Reading a minibinder's interface with a CobW domain

A phenylalanine set in an arginine-rich helix marks this site on a bacterial CobW C-terminal domain-containing protein, the target of a 63-residue minibinder. All structures and binding effects here are computed estimates, untested by experiment.

Target sequence: MGNLGAMGDGELRGAGGMGAEMGLFKERKWEHDLAERSRARFLVRGLLGCTCPEEIFDHYQVRQQVIGSLPAVELMMGDRLLVWIIDGDKIAEPEQTLGRLLHAGRTERDGRGLNRFRLVVVGDFLSWEKQWAHLAEEMDPKVHLHVLPDMEDQCHVKQK

Starting binder: MELFAVDLEEIGKLSEEEFRELMKRIVNFFFENVDELSEEEQNELARLYREIRQYGREKFLAQ

Here is the predicted structure of the unmutated complex.
């Protein structure tokens, strides 16, 4: 019996099945959008303020990733820059979790021979940036924390 | 044409929730339109976004 219909909970249910994909909707949208060079460039230079060489935008990868059970989108750019983008609404206990993410990103940066790591938290969490951005840079001057506004509603409420 | 006219007095009248919604709209506008903007226009919008964000941080997150 090679029947996939009997393989337990591999089967998606109606609205319940959509719940799993909707739980990753932001990450899928970010991955899709940032596959375009102009959007990745605007994120990195414009929103994150990176003065990195232009060449990193000619050779980069975007993929979904799981970091310590948190869904994320990863950009690995020009053998120089690692970026993790995480939905802030999915971060429980930010005081413990943000420090772990910063250390994990530093470790991954070093393990891949990269130069810089930027953690991006999406959502209405500006207070986290105020509290943690300087701590990240004190730990390592090439480790940074950024907060960007939540873009989920933009996908569903865009007007022209 | 100016895509975004910023009036700090009017931004100062927003609740924190309304400010957060404004920031979401600004970022969506950037991402949906960036391919139609020159590099200079992109840089200008990025600077305006950071200035508006800094104003909101000072207003709503001041200790």
């Amino acid at each position: 019996m090679g029947n996939l219909g009997a393989m337990g909970d591999g089967e998606l249910r109606g609205a319940g099945g959509m719940g799993a994909e909707m739980g990753l909707f932001k990450e899928r949208k970010w991955e899709h959008d940032l596959a375009e060079r102009s959007r990745a460039r605007f994120l990195v230079r414009g929103l994150l303020g990176c003065t990195c060489p232009e060449e990193i935008f000619d050779h980069y990868q975007v993929r979904q990733q799981v970091i310590g059970s948190l869904p994320a989108v990863e950009l690995m750019m020009g053998d120089r820059l690692l970026v993790w983008i995480i939905d802030g609404d999915k971060i429980a206990e930010p005081e413990q979790t943000l420090g772990r993410l910063l250390h994990a990103g530093r470790t991954e940066r070093d393990g891949r021979g990269l130069n810089r790591f930027r953690l991006v938290v999406v959502g209405d969490f500006l207070s986290w940036e105020k509290q943690w951005a300087h701590l990240a840079e004190e730990m390592d001057p090439k480790v940074h924390l950024h907060v960007l506004p939540d873009m989920e509603d933009q996908c569903h409420v865009k007007q022209k | 044409m100016e895509l975004f006219a910023v009036d700090l007095e009017e931004i100062g009248k927003l609740s924190e929730e309304e400010f957060r919604e404004l920031m979401k709209r600004i970022v969506n506008f950037f991402f949906e339109n960036v391919d139609e903007l020159s590099e200079e226009e992109q840089n200008e919008l990025a600077r305006l976004y950071r200035e508006i964000r800094q104003y909101g941080r000072e207003k709503f997150l001041a200790q």

True or false: the variant with binder swaps F31->S and E39->N binds less tightly than the starting design.

Prediction: True, it binds less tightly. F31, in the binder's second helix, rests on target F42, L47 and M151, while E39, in the third, forms a salt bridge with target R41. The variant cannot be placed reliably, so either loss could be responsible. The start remains the running best.

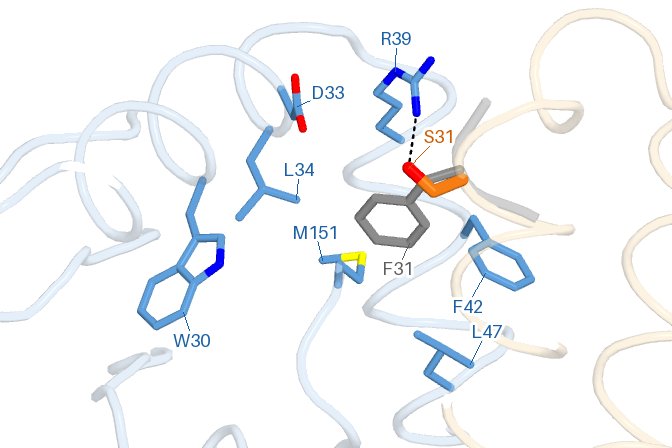
F31->S near target F42, L47 and M151, with the old side chain gray, the new one orange and target residues blue. These views use one predicted model apiece and draw its polar contacts as dashes; only those that persist from model to model count as bonds in the text.

Could R53->K weaken the interaction with the target?

Prediction: Unlikely; it should stay similar. Lysine preserves this third-helix position's salt bridge to target E129 and hydrogen bond to the target's V147 backbone, so one long cation apparently substitutes for another. The swap is not kept.

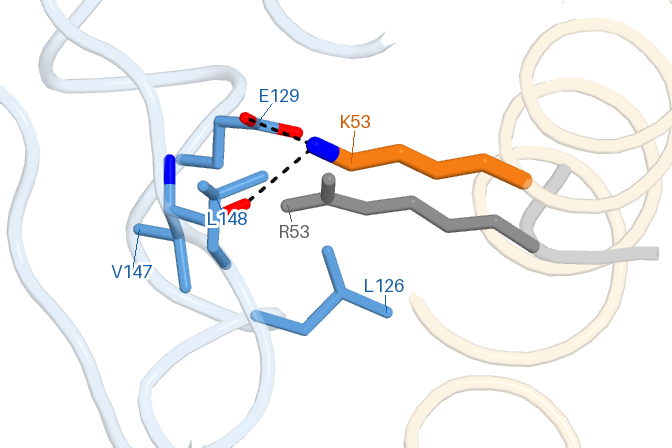
R53->K beside target L126, E129 and V147.

What happens to binding if we go with L3->A and R53->W?

Prediction: It improves, and this becomes the running best. Binder position 3, in a loop, has no lasting target contact either way. Tryptophan gives up arginine's polar bonds to lie against target F125, L126, E129 and V147. Covering that largely nonpolar patch is the likelier benefit.

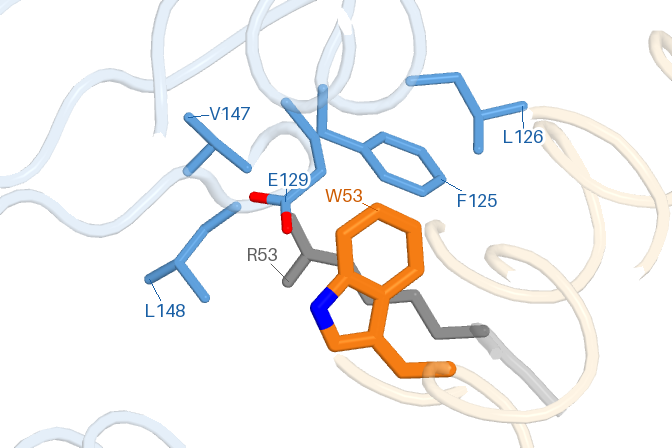
R53->W among target F125, L126, E129 and V147.

Is N28->Q with N43->D a neutral change as far as binding goes?

Prediction: No, it's beneficial, and both are kept. Position 28, in the binder's second helix, only brushes a target loop before and after. In the third helix, aspartate turns a glancing contact with target R41 into a salt bridge, a plausible source of the gain.

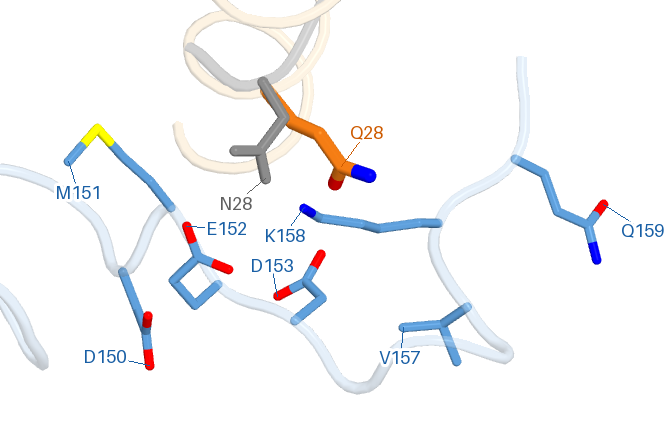
N28->Q beside target D150, M151, E152 and D153.

What do E16->Q and E39->D do to binding?

Prediction: Nothing notable; binding holds steady, and neither is kept. Binder position 16, in the second helix, still leans on target L126, and the shorter acid at 39 still pairs with target R41. The swaps seem to preserve what matters.

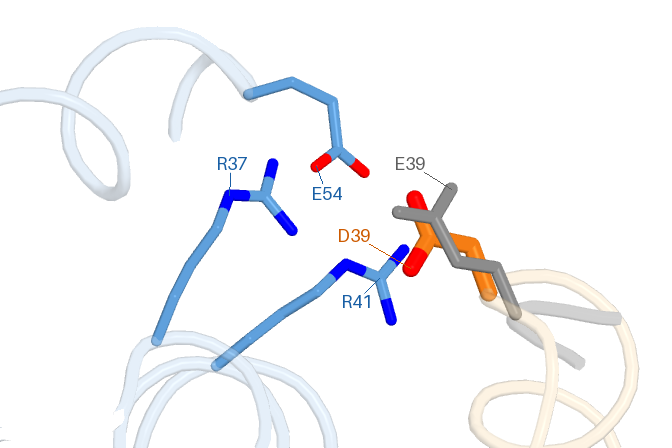
E39->D near target R37, R41 and E54.

Would the variant with V27->M and Q28->D bind weaker than the running best, or stronger?

Prediction: Much weaker, most likely, so it is dropped. Methionine keeps valine's contacts with target P149 and M151 but trades L47 for L148. Aspartate bonds to the target's E152 backbone, yet sits near that residue's negative charge. Crowding and repulsion are both possible causes.

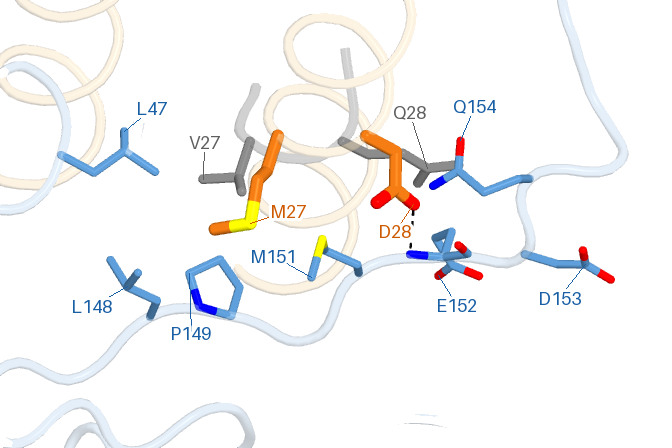
V27->M and Q28->D near target L148, P149, M151 and E152.

True or false: the variant with A46->T and L61->P binds less tightly than the running best.

Prediction: True, far less tightly, and it is discarded. Threonine adds branched bulk against target F42 and G46, where alanine touches only G46. Proline loses leucine's hold on target L126 and E129 and hardly reaches K130. It may also distort the end of the binder's third helix.

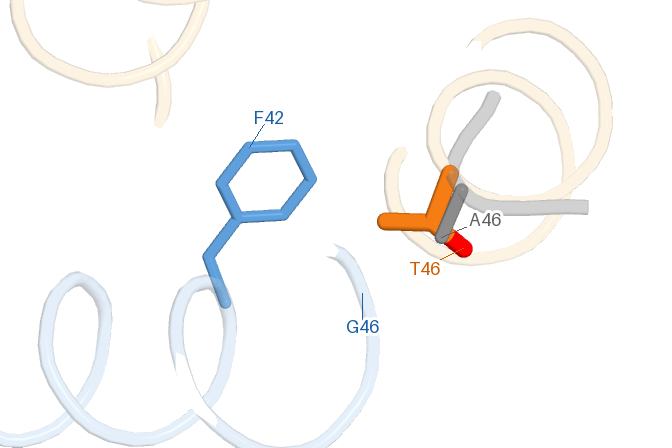
A46->T facing target F42 and G46.

Could V34->Y with W53->V weaken the interaction?

Prediction: Yes, it likely weakens it greatly, and neither is kept. Tyrosine, in the binder's second helix, extends valine's contacts with target S38 and R39 to E36. At 53, valine merely grazes target L126, leaving the patch that tryptophan covers. That loss is the more evident suspect.

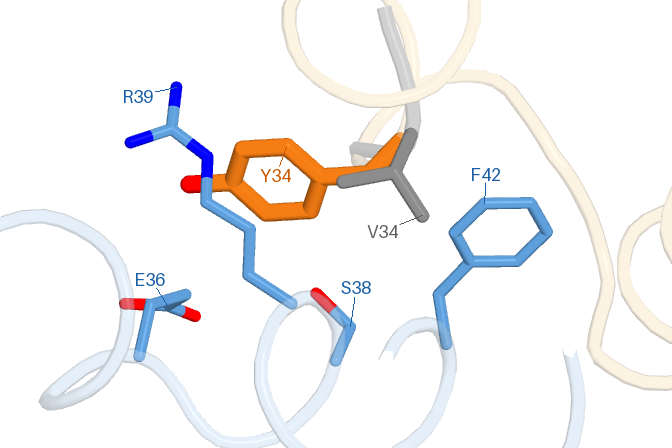
V34->Y beside target E36, S38 and R39.

What happens to binding if we go with E39->K and D43->L?

Prediction: It gets much weaker, so the running best stands. Both binder acids lose their salt bridges to target R41. Lysine offers the arginine a like charge, and leucine finds no stable partner. Together they suggest that this spot needs negative charge opposite it.

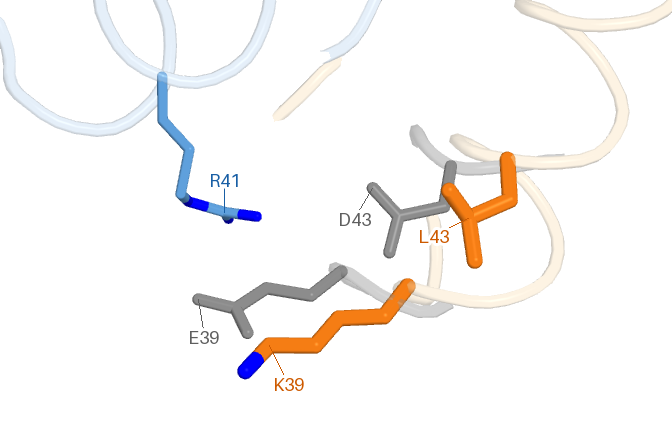
E39->K and D43->L around target R41.

Is R20->I with K24->V a neutral change?

Prediction: No, it's strongly detrimental, and it is dropped. In the binder's second helix, R20 pairs with target D124, hydrogen-bonds to S127 and lies along F125 and L126. Isoleucine retains only L126, while valine, like lysine, touches target P149. The binder shifts position, perhaps because arginine anchors it.

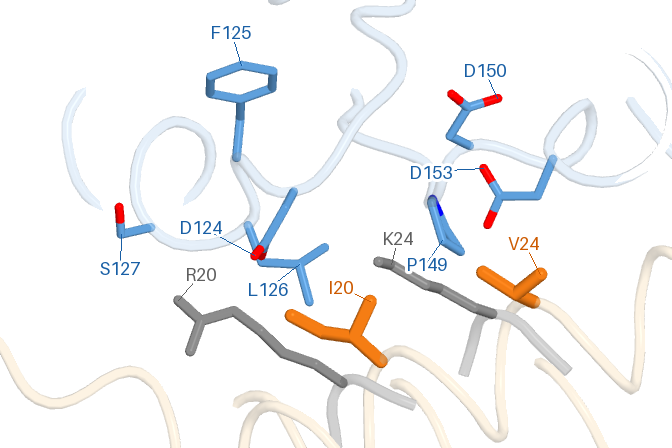
R20->I and K24->V near target D124, F125, L126 and P149.

What does A46->G do to binding?

Prediction: It strengthens binding, giving a new running best. Alanine presses on target G46, whereas glycine only skims it and F42. Nearby, binder R50 gains a hydrogen bond to the target's R45 backbone and a contact with G49. Glycine usually destabilizes helices, but removing a methyl group here may let the two chains settle together better.

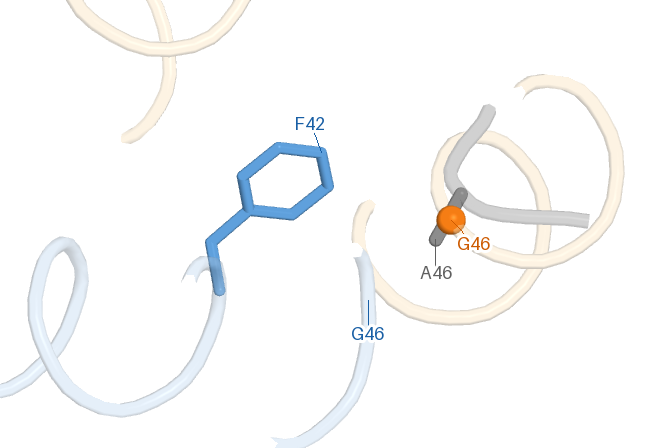
A46->G opposite target F42 and G46.

Would the F30->Y variant bind weaker than the running best, or stronger?

Prediction: Probably neither; roughly equal. Either ring in this second-helix position rests on target F42, and the added hydroxyl makes no new bond with the target. Phenylalanine stays.

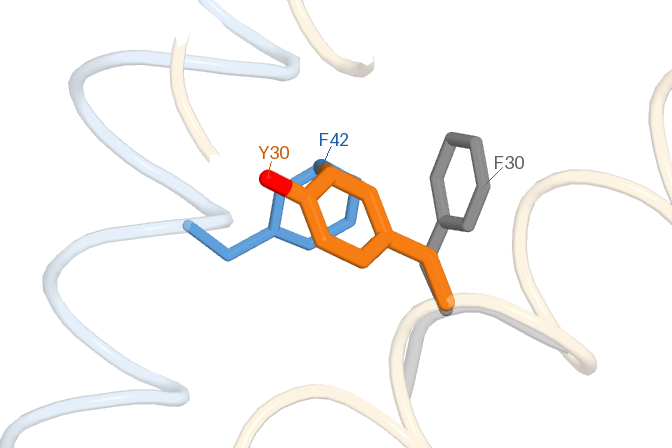
F30->Y against target F42.

True or false: the variant with D43->N and L61->F binds less tightly than the running best.

Prediction: True, by a wide margin, so it is dropped. Binder D43 now forms salt bridges with target R41 and R45, which asparagine reduces to a hydrogen bond with R41. Phenylalanine keeps target L126 but exchanges E129 and K130 for S127. Lost charge, a poorer fit or both could explain the result.

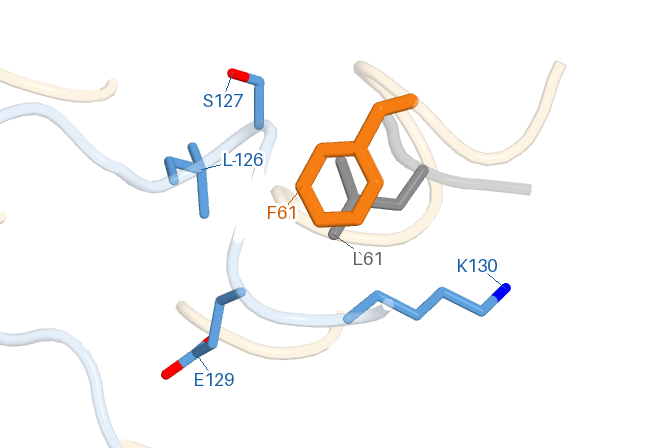
L61->F near target L126, S127, E129 and K130.

Could F31->W with D43->E weaken the interaction?

Prediction: Unlikely; it should stay similar, and the running best is unchanged. Tryptophan keeps target L34 and M151, leaves F42 and L47, and gains L43 and a hydrogen bond to D33. Glutamate preserves the salt bridges to target R41 and R45. A large ring and an acid seem to suffice.

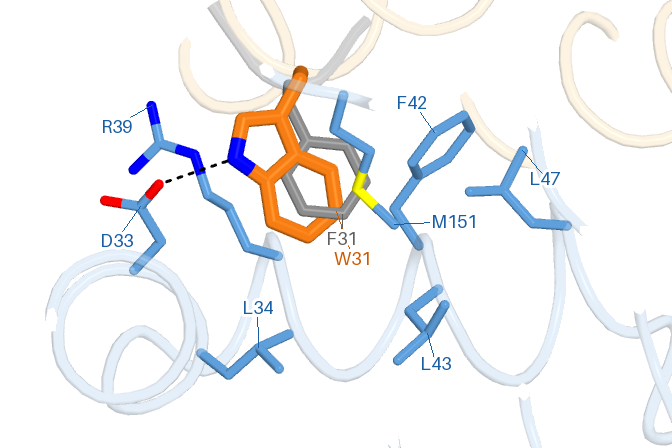
F31->W among target D33, L34, F42, L43 and M151.

What happens to binding if we go with Q28->N and R50->Y?

Prediction: It gets weaker, and neither is kept. Both amides at 28 only brush the target loop around E152. Binder R50, in the third helix, hydrogen-bonds to the backbones of target R45 and G46, while tyrosine makes no lasting contact. Losing those bonds is the probable cost.

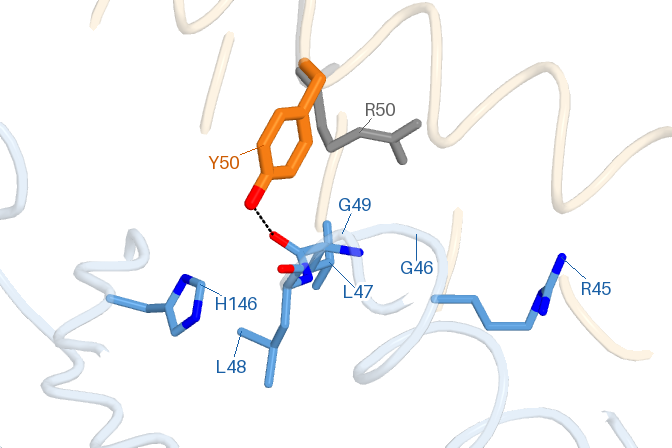
R50->Y near target R45, G46 and G49.

Is K24->G with Y49->M a neutral change?

Prediction: No, it's detrimental, so it is dropped. Position 24 stays at the interface's fringe, near target P149, though glycine may loosen the binder's helix. In the third helix, methionine keeps tyrosine's contact with target L47 but loses L148. Either could contribute.

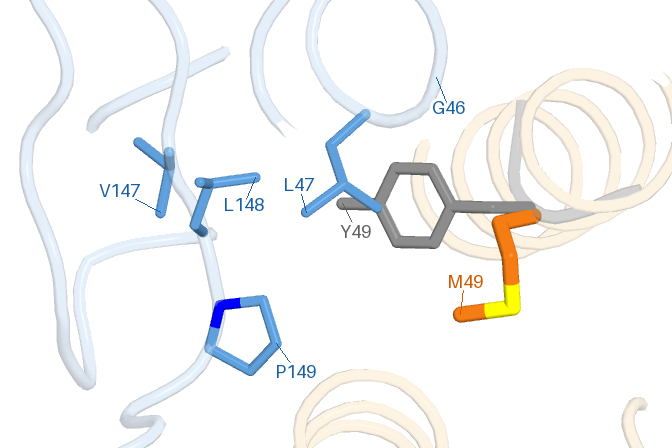
Y49->M beside target L47 and L148.

What do Y49->M and R50->I do to binding?

Prediction: They weaken it sharply, and the running best stands. Methionine again loses target L148. Isoleucine cannot donate side-chain hydrogen bonds as arginine does, and it scarcely reaches target G46 and G49. This backbone edge seems to suit a long polar partner.

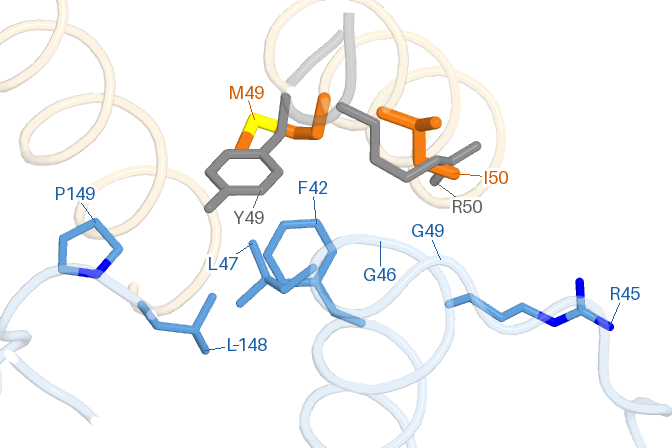
R50->I and Y49->M near target R45, G46, L47 and L148.

Would the variant with V27->A and V34->S bind weaker than the running best, or stronger?

Prediction: Stronger, most likely, and it becomes the running best. Alanine gives up target L47 and P149 but retains M151. Where valine only packs, serine hydrogen-bonds to target S38 and the backbones of S38 and R39. Binder F31 also reaches target W30 and D33. The new bonds, a closer fit or both may help.

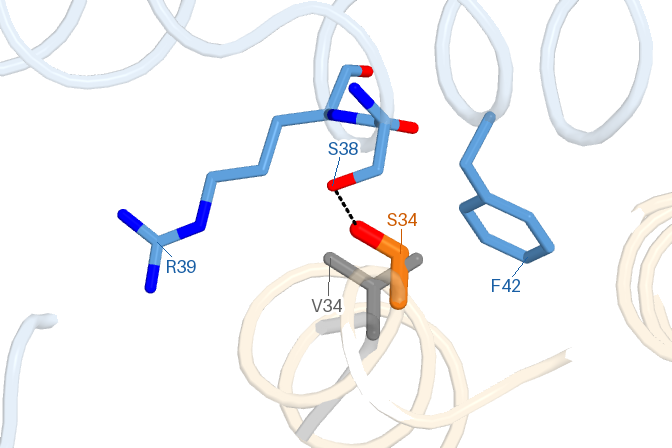
V34->S beside target S38, R39 and F42.

True or false: on this running best, the variant with Q28->N and R50->Y binds less tightly.

Prediction: True, far less tightly, and it is dropped. Binder Q28 now rests on target M151 and E152 and bonds to the E152 backbone, while R50 still holds the backbones of target R45 and G46. The variant has no dependable placement, so its contacts cannot explain the decline, but more appears to be at stake at 28 than before.

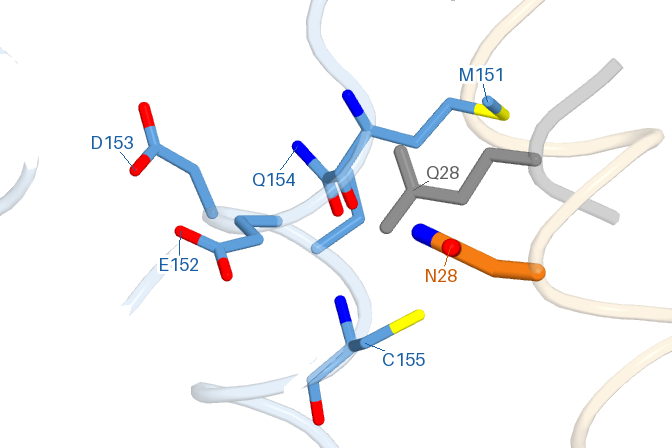
Q28->N near target M151, E152 and D153.

The best design overall carries L3->A, V27->A, N28->Q, V34->S, N43->D, A46->G and R53->W. It is predicted to bind far better than the start, with a confidently modeled interface.

Final binder: MEAFAVDLEEIGKLSEEEFRELMKRIAQFFFENSDELSEEEQDELGRLYREIWQYGREKFLAQ

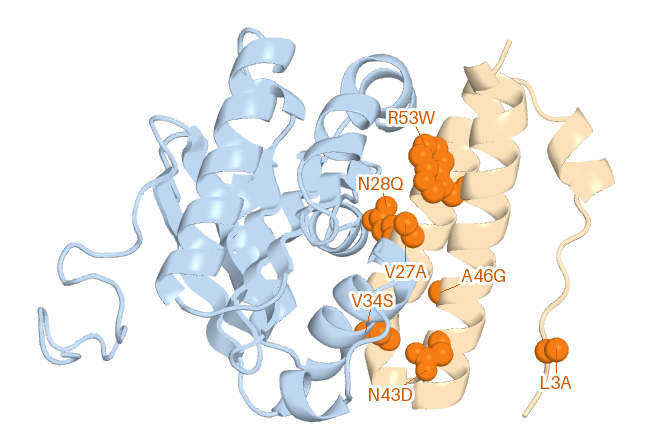
The final complex, with the target pale blue, the binder pale orange and side chains that differ from the start as orange spheres.

What does this target want from a binder?

The predictions favor aromatic rings at binder positions 30 and 31, around target F42 and M151, and tryptophan at 53 with leucine at 61, around target L126 and E129. They favor acids at 39 and 43 facing target R41 and R45, arginine at 20 for target D124, and arginine at 50 for the target backbone, with tyrosine beside it at 49. Small side chains suit the close approaches: glycine at 46, alanine at 27 and a hydrogen-bonding serine at 34. Glutamine at 28 reaches the target's E152 backbone.

The predictions argue against removing the acids, replacing either arginine with a hydrophobic residue, putting small side chains at 31 or 53, adding bulk at 27 or 46, and placing proline at 61. Most of these lessons come from paired swaps, so each position's share remains an inference.